Client: What is the target?

Consultant: A Pseudomonas protein containing a ParB/Sulfiredoxin domain, possibly shown only in part. The site is mostly helical, with neighboring loops and strands. All structures and outcomes here are computed, and none is measured.

Client: These are the sequences.

Target: MSDMPRAPGVAGLFTAQLVEEKQKLAAAGPRRVHPDAQSVGGDSLLARFPEKPKAPQQPEISDAERQGNLIQEIDPSLVEPWAFADRPEDEMGDLDQLTQAIRAAGQAVPGLVRPNPSKPGHYELIFGLRRWLVSKDLERPFLCVVKELDDKSAFAAMEHENNLRENLSSWAKAKSYQRALDQGVYKNQTSLAAELGLQRQTLNNLLTFFRIPRELMDAIGPMGKVSVLTAKAIVALVNDENHGERYKRTLIELAPRIRSGAMSDKVLQRVVRSNQGAVGAASAIEVVGKSGEKLGSIRRTERGSVQITLSSKLNSDLTLDDLSKRIAALLEQQGDAGASED

Starting minibinder, 94 residues: GKSIYSEDIQEILDYLEEAIEYTDDPEVEEKLVEFFMKLVKYDKSDPEDEEVIKVLEELKDFVQEQLKSSDSSSTLLIIFSYIFAKLLESIQKN

Predicted complex (target, then binder):
Amino acid sequence: MSDMPRAPGVAGLFTAQLVEEKQKLAAAGPRRVHPDAQSVGGDSLLARFPEKPKAPQQPEISDAERQGNLIQEIDPSLVEPWAFADRPEDEMGDLDQLTQAIRAAGQAVPGLVRPNPSKPGHYELIFGLRRWLVSKDLERPFLCVVKELDDKSAFAAMEHENNLRENLSSWAKAKSYQRALDQGVYKNQTSLAAELGLQRQTLNNLLTFFRIPRELMDAIGPMGKVSVLTAKAIVALVNDENHGERYKRTLIELAPRIRSGAMSDKVLQRVVRSNQGAVGAASAIEVVGKSGEKLGSIRRTERGSVQITLSSKLNSDLTLDDLSKRIAALLEQQGDAGASED
Amino acid sequence: GKSIYSEDIQEILDYLEEAIEYTDDPEVEEKLVEFFMKLVKYDKSDPEDEEVIKVLEELKDFVQEQLKSSDSSSTLLIIFSYIFAKLLESIQKN
């Protein structure tokens, strides 16, 4: 079973109360107005807001400050996104409700930053991107934990917080994990899965998105509604040894319905495999009986094999054994006919 | 007329997906997929497009034939009934 570390530095940075509150926010789902996420430029001084998140007890301020030497209010202009926090803007959701909540009651859940080694006095944002953006927009201090973290610990902290925010699509998770592998934070999928507390196969399935050919990814566009099962089906279809190029062309035609998430992976596979296209349909020859009834059809596939489809309404006395013998005799007669017909 | 082709065609495509899921006859599946692929392209077609009308009429004839047949499961017959009703509505609007 998975023995993923809970990212001990991350667990030590957050009380059970803070983790529970984040889970509550994620589970409640956002009631969002349309997002107006914009960078706030300006040197106007913010009045400090009295509704800062507070330690629960005043007599324990020194204990909370000893733990909260890690919890600070930072000028959001001193913070910049860490490379792994680069998520598409269209997947951040609506900021208006969060803005109203922070304006009314202040920030309740701290973000996480680490000191920027390249810019003394500056920080890299590990998580809390939405709260940071709102703090910048409102010109308020950003409530965060400041912790020295190596890249592995920072990624684990970011991923743990992202998983608690159940709105992330499979595609967004896949991008984050692939980036961690590409940048060498983790040497292989097994070590990344262990750190995340994922089964290795779960991680491997998520990374299937990156095996989709670029032409097809471009046709589909936004992947937020594409399931892992659908991504796996697409990859299996395009890698078909005999039909992969035909299947890819069909998948491109289906791109709008793939994008919307309307097609199940099972129906997608049936549609793609059964689509013969104009060439296949035009090249099928009806097998017609003496009375004109349709007995079946014959076609040559793209790879050159012959496919025979027989009507389900054929006489039930015809057994597969009889048919096999007749076909073999016919094929052998063709060879013999060439030799014996003079 | 109206912008009914896009919405009507999407509904027909949804029913065709269900029919494809529930058919166990390879010949029927192949025909359903043929209609599906012809229609998947029409999201903003001219309402008087002769090719769309022809495809819809051919699908109507095919579904009517399936409804006459006793070979289909009860689930598939229900799905074909919905497709037939939707096709009658769509063709009459033209």

How do they meet?

Consultant: Mainly through the binder's first two helices, which face the target's L254, M263, V267 and V271 and its positively charged R257 and R270.

Client: Step one swaps the binder's E to F at position 30 and V to S at position 40.

Consultant: That ranks lower than the start, which remains the current lead. F30 rests against the target's Q276, A281 and R299, but gives up the salt bridge to R299. Small, polar S40 only grazes E253 and L254, whereas valine packed against L254 and R257. Either loss could be responsible.

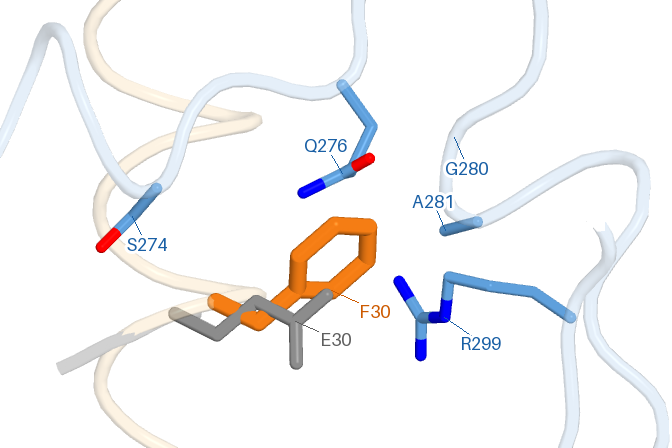
E to F at position 30 near the target's Q276, A281 and R299, with the old side chain gray, the new one orange and target residues blue. Here and below, any dashes link polar atoms that lie close in one sampled model; some don't hold up in repeat predictions, and the text doesn't count them.

Client: What about E to V at position 29 with E to K at position 30?

Consultant: The modelled interaction gets weaker, and no reliable pose emerges. The glutamates paired with the target's R270 and R299, and E29 also hydrogen-bonded to S274. Valine can do neither job, and lysine might be repelled. Both swaps are dropped.

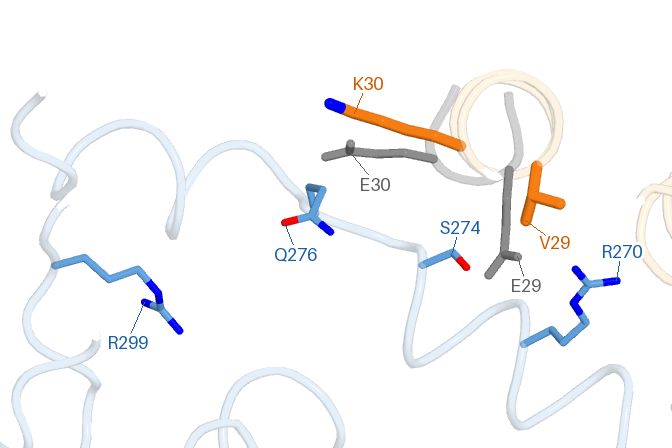
E to V at position 29 and E to K at position 30, with the target's R270, S274 and R299.

Client: And E to D at position 27 with M to H at position 37?

Consultant: It scores far below the current lead, with its placement uncertain. Shorter aspartate may miss the target's K294, which E27 paired with. Rigid, polar histidine may fit poorly where flexible methionine nestled among T250, E253, L254 and N275. The two effects can't be separated.

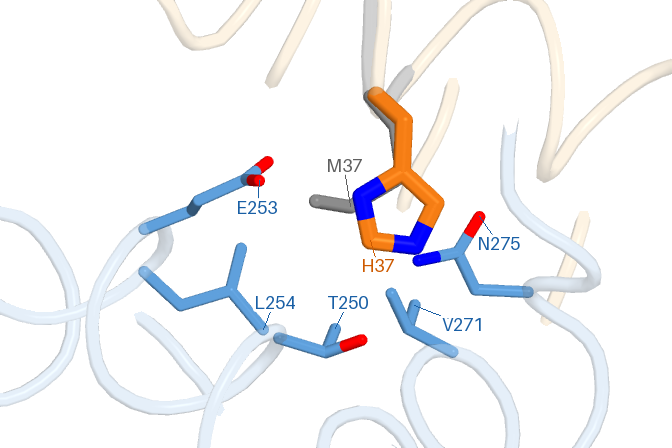
M to H at position 37, overlaid on the earlier pose beside the target's T250, E253, L254 and N275.

Client: Step four swaps K to N at position 44 and S to H at position 72.

Consultant: This ranks higher and becomes the current lead. Neither loop position held a steady contact before. N44 now hydrogen-bonds to the backbone of the target's E253, while H72 stays free. That bond may help, but the swaps come together and the pose moves, costing the binder's Q10 and V40 their R257 contacts and F36 its L254 contact.

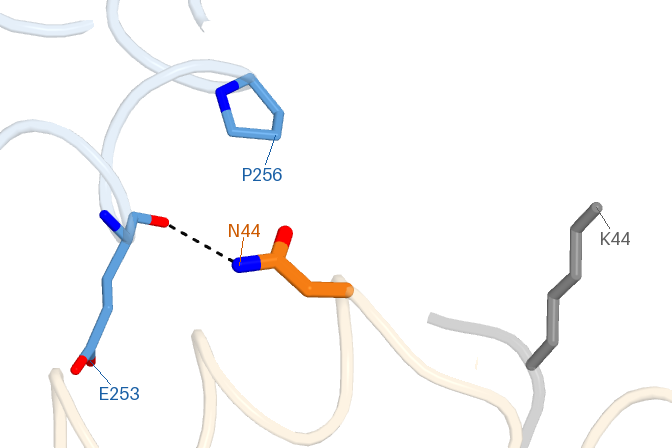
K to N at position 44 beside the target's E253 and P256.

Client: How do Y to W at position 15 and D to M at position 25 fare?

Consultant: They rank about level, so neither is kept. Neither position holds the target steadily before or after. The binder shifts and its Q10 regains a hydrogen bond to R257, with no evident benefit.

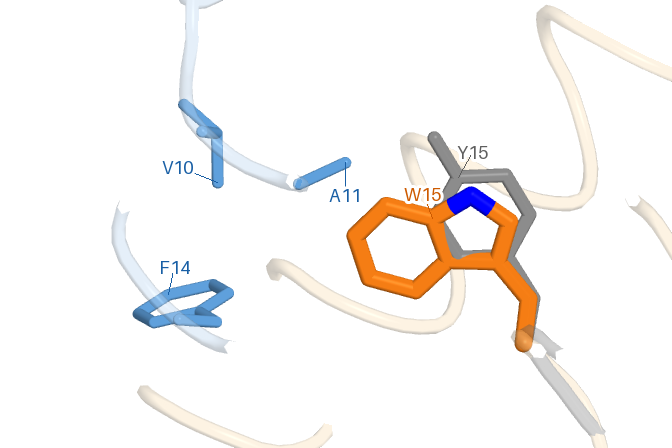
Y to W at position 15, with the target's V10, A11 and F14.

Client: What does L to M at position 13 do?

Consultant: The predicted interaction is essentially unchanged, and leucine stays. Despite a shifted pose, both of these first-helix side chains lie against the target's R257, suggesting that either hydrophobic shape will serve.

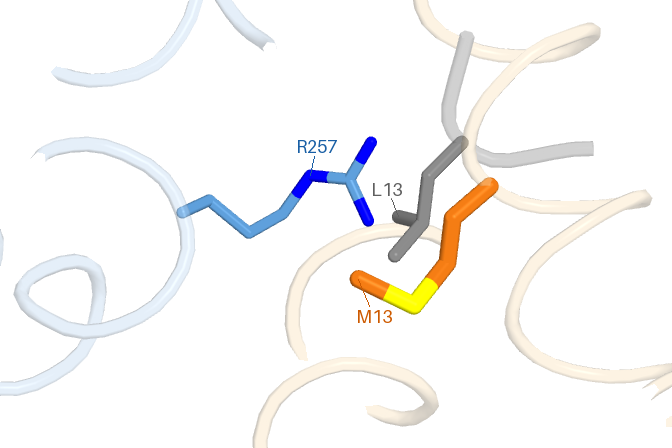
L to M at position 13 beside the target's R257.

Client: And E to K at position 17?

Consultant: This is expected to be a far weaker binder, with no dependable pose, so it is discarded. E17 forms a salt bridge with the target's R257 and leans on M263 and V267. Lysine probably replaces that attraction with repulsion.

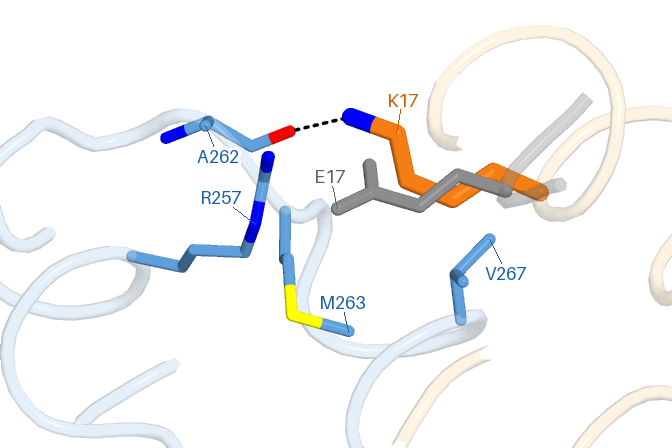
E to K at position 17 among the target's R257, M263 and V267.

Client: Step eight swaps F to V at position 84 and L to V at position 88.

Consultant: It scores alongside the current lead and isn't adopted. Both positions sit in the binder's fourth helix without lasting target contacts, which may explain why smaller side chains matter little.

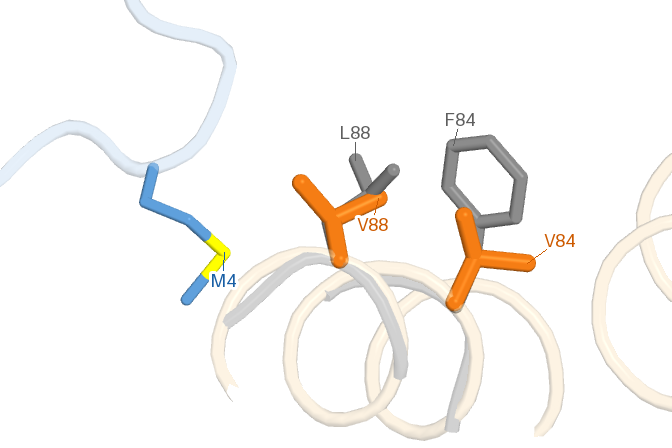
F to V at position 84 and L to V at position 88, with the target's M4.

Client: What about E to K at position 29 with E to D at position 30?

Consultant: The modelled interaction gets weaker, so both glutamates stay. E30 only brushes the target in the current lead, and D30 gains a hydrogen bond to S274 as the pose shifts. But K29 puts a positive charge beside the target's R270, where glutamate made a salt bridge. That is the likelier cause, and it fits step two, which also removed this acid.

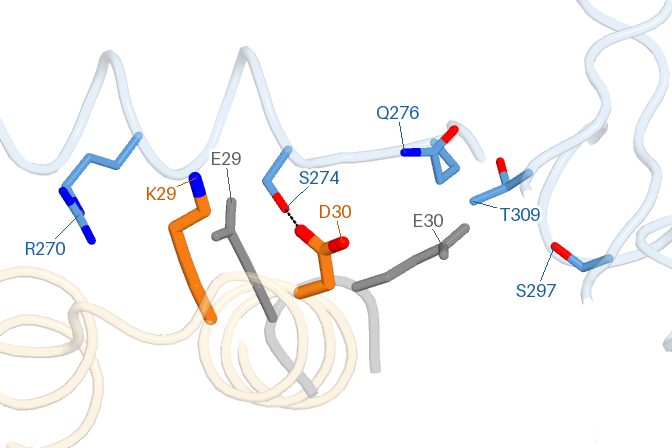
E to K at position 29 and E to D at position 30, near the target's R270 and S274.

Client: Step ten swaps F to V at position 36 and S to K at position 74.

Consultant: It scores above the current lead and replaces it. F36 packed against the target's M263 and V271, while V36 just skims L254. Position 74 has no steady contact either way. The binder resettles: its I20 now packs against R270 and V40 against R257, while N44 loses its hydrogen bond. Less bulk may allow better seating, though neither swap is tested alone.

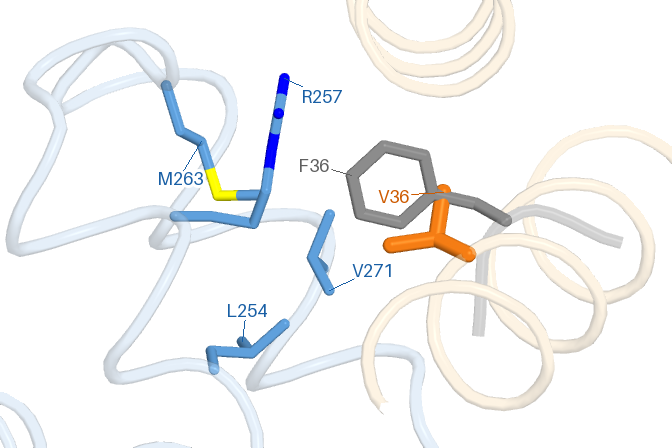
F to V at position 36 among the target's L254, M263 and V271.

Client: How about D to N at position 14 with V to F at position 33?

Consultant: That ranks far lower, yields no trustworthy pose and is set aside. Neutral asparagine cannot keep D14's salt bridge to the target's R257. Phenylalanine may crowd the spot where valine fits against V271, S274 and N275. Either or both could matter.

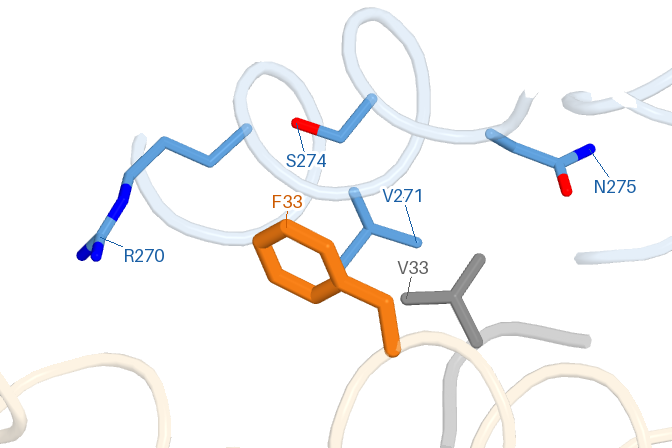
V to F at position 33 near the target's V271, S274 and N275.

Client: And T to V at position 23?

Consultant: It ranks about the same, so threonine remains. The loop's hydrogen bond to the target's R270 involves backbone and survives the swap, so the hydroxyl seems dispensable. As the pose adjusts, the binder's I20 takes over from E21 against V267.

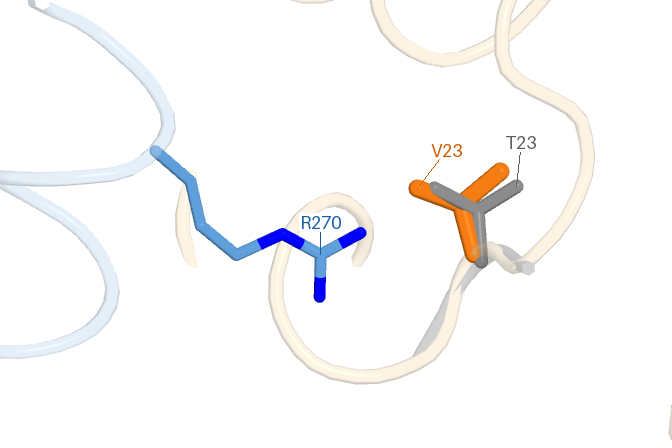
T to V at position 23 beside the target's R270.

Client: What does Q to R at position 10 do?

Consultant: The modelled interaction gets stronger, making this the current lead. Both side chains scarcely reach the target's R257, so direct contact doesn't explain it. The gain may be indirect: the pose shifts, and the binder's D43 gains a salt bridge to R257 and packs against P256.

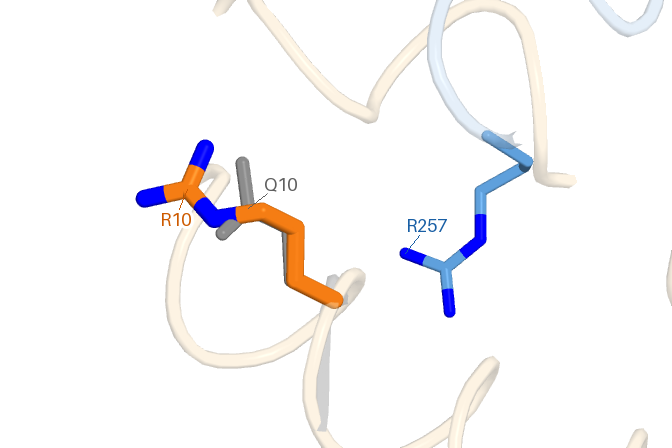
Q to R at position 10 near the target's R257.

Client: Step fourteen swaps Y to D at position 82 and A to S at position 85.

Consultant: The ranking holds about even, and neither is retained. The pose moves, but these fourth-helix positions make no steady target contact before or after becoming more polar.

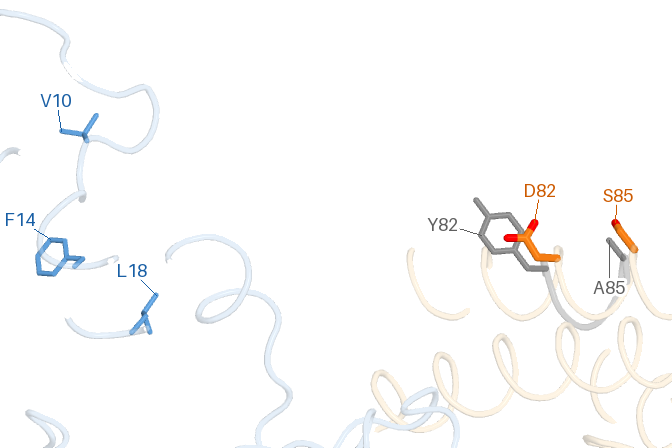
Y to D at position 82 and A to S at position 85, with the target's V10, F14 and L18.

Client: Which design is best overall?

Consultant: The one from step thirteen, carrying R10, V36, N44, H72 and K74. It ranks far higher than the start, and its interface is confidently predicted.

Its sequence: GKSIYSEDIREILDYLEEAIEYTDDPEVEEKLVEFVMKLVKYDNSDPEDEEVIKVLEELKDFVQEQLKSSDHSKTLLIIFSYIFAKLLESIQKN

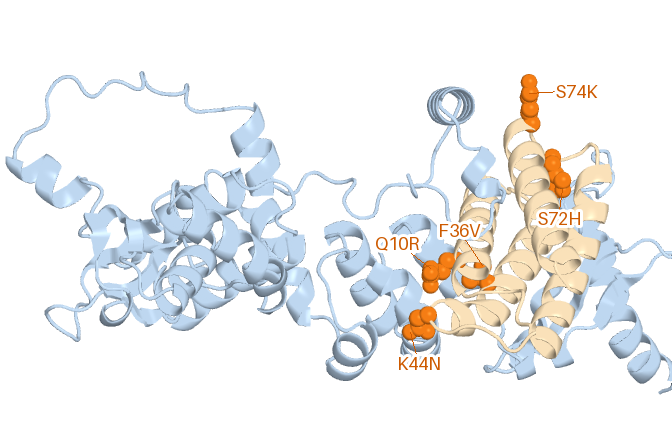
The final complex, with the target pale blue, the binder pale orange and side chains changed from the start as orange spheres.

Client: So what does this target want?

Consultant: The predictions favor acids facing its arginines: the binder's D14, E17 and D43 at R257, and E29 at R270. Only E17 is tested alone. Backbone hydrogen bonds at binder positions 20, 21 and 23 also hold R270. Hydrophobic packing comes from leucine or methionine at 13, I20, V33, M37 and V40, while position 36 needs no aromatic ring.

They argue against lysine at 17 and probably 29. Because those swaps come in pairs, they warn more tentatively against losing the charge at 14, adding bulk at 33 or placing polar residues at 37 and 40.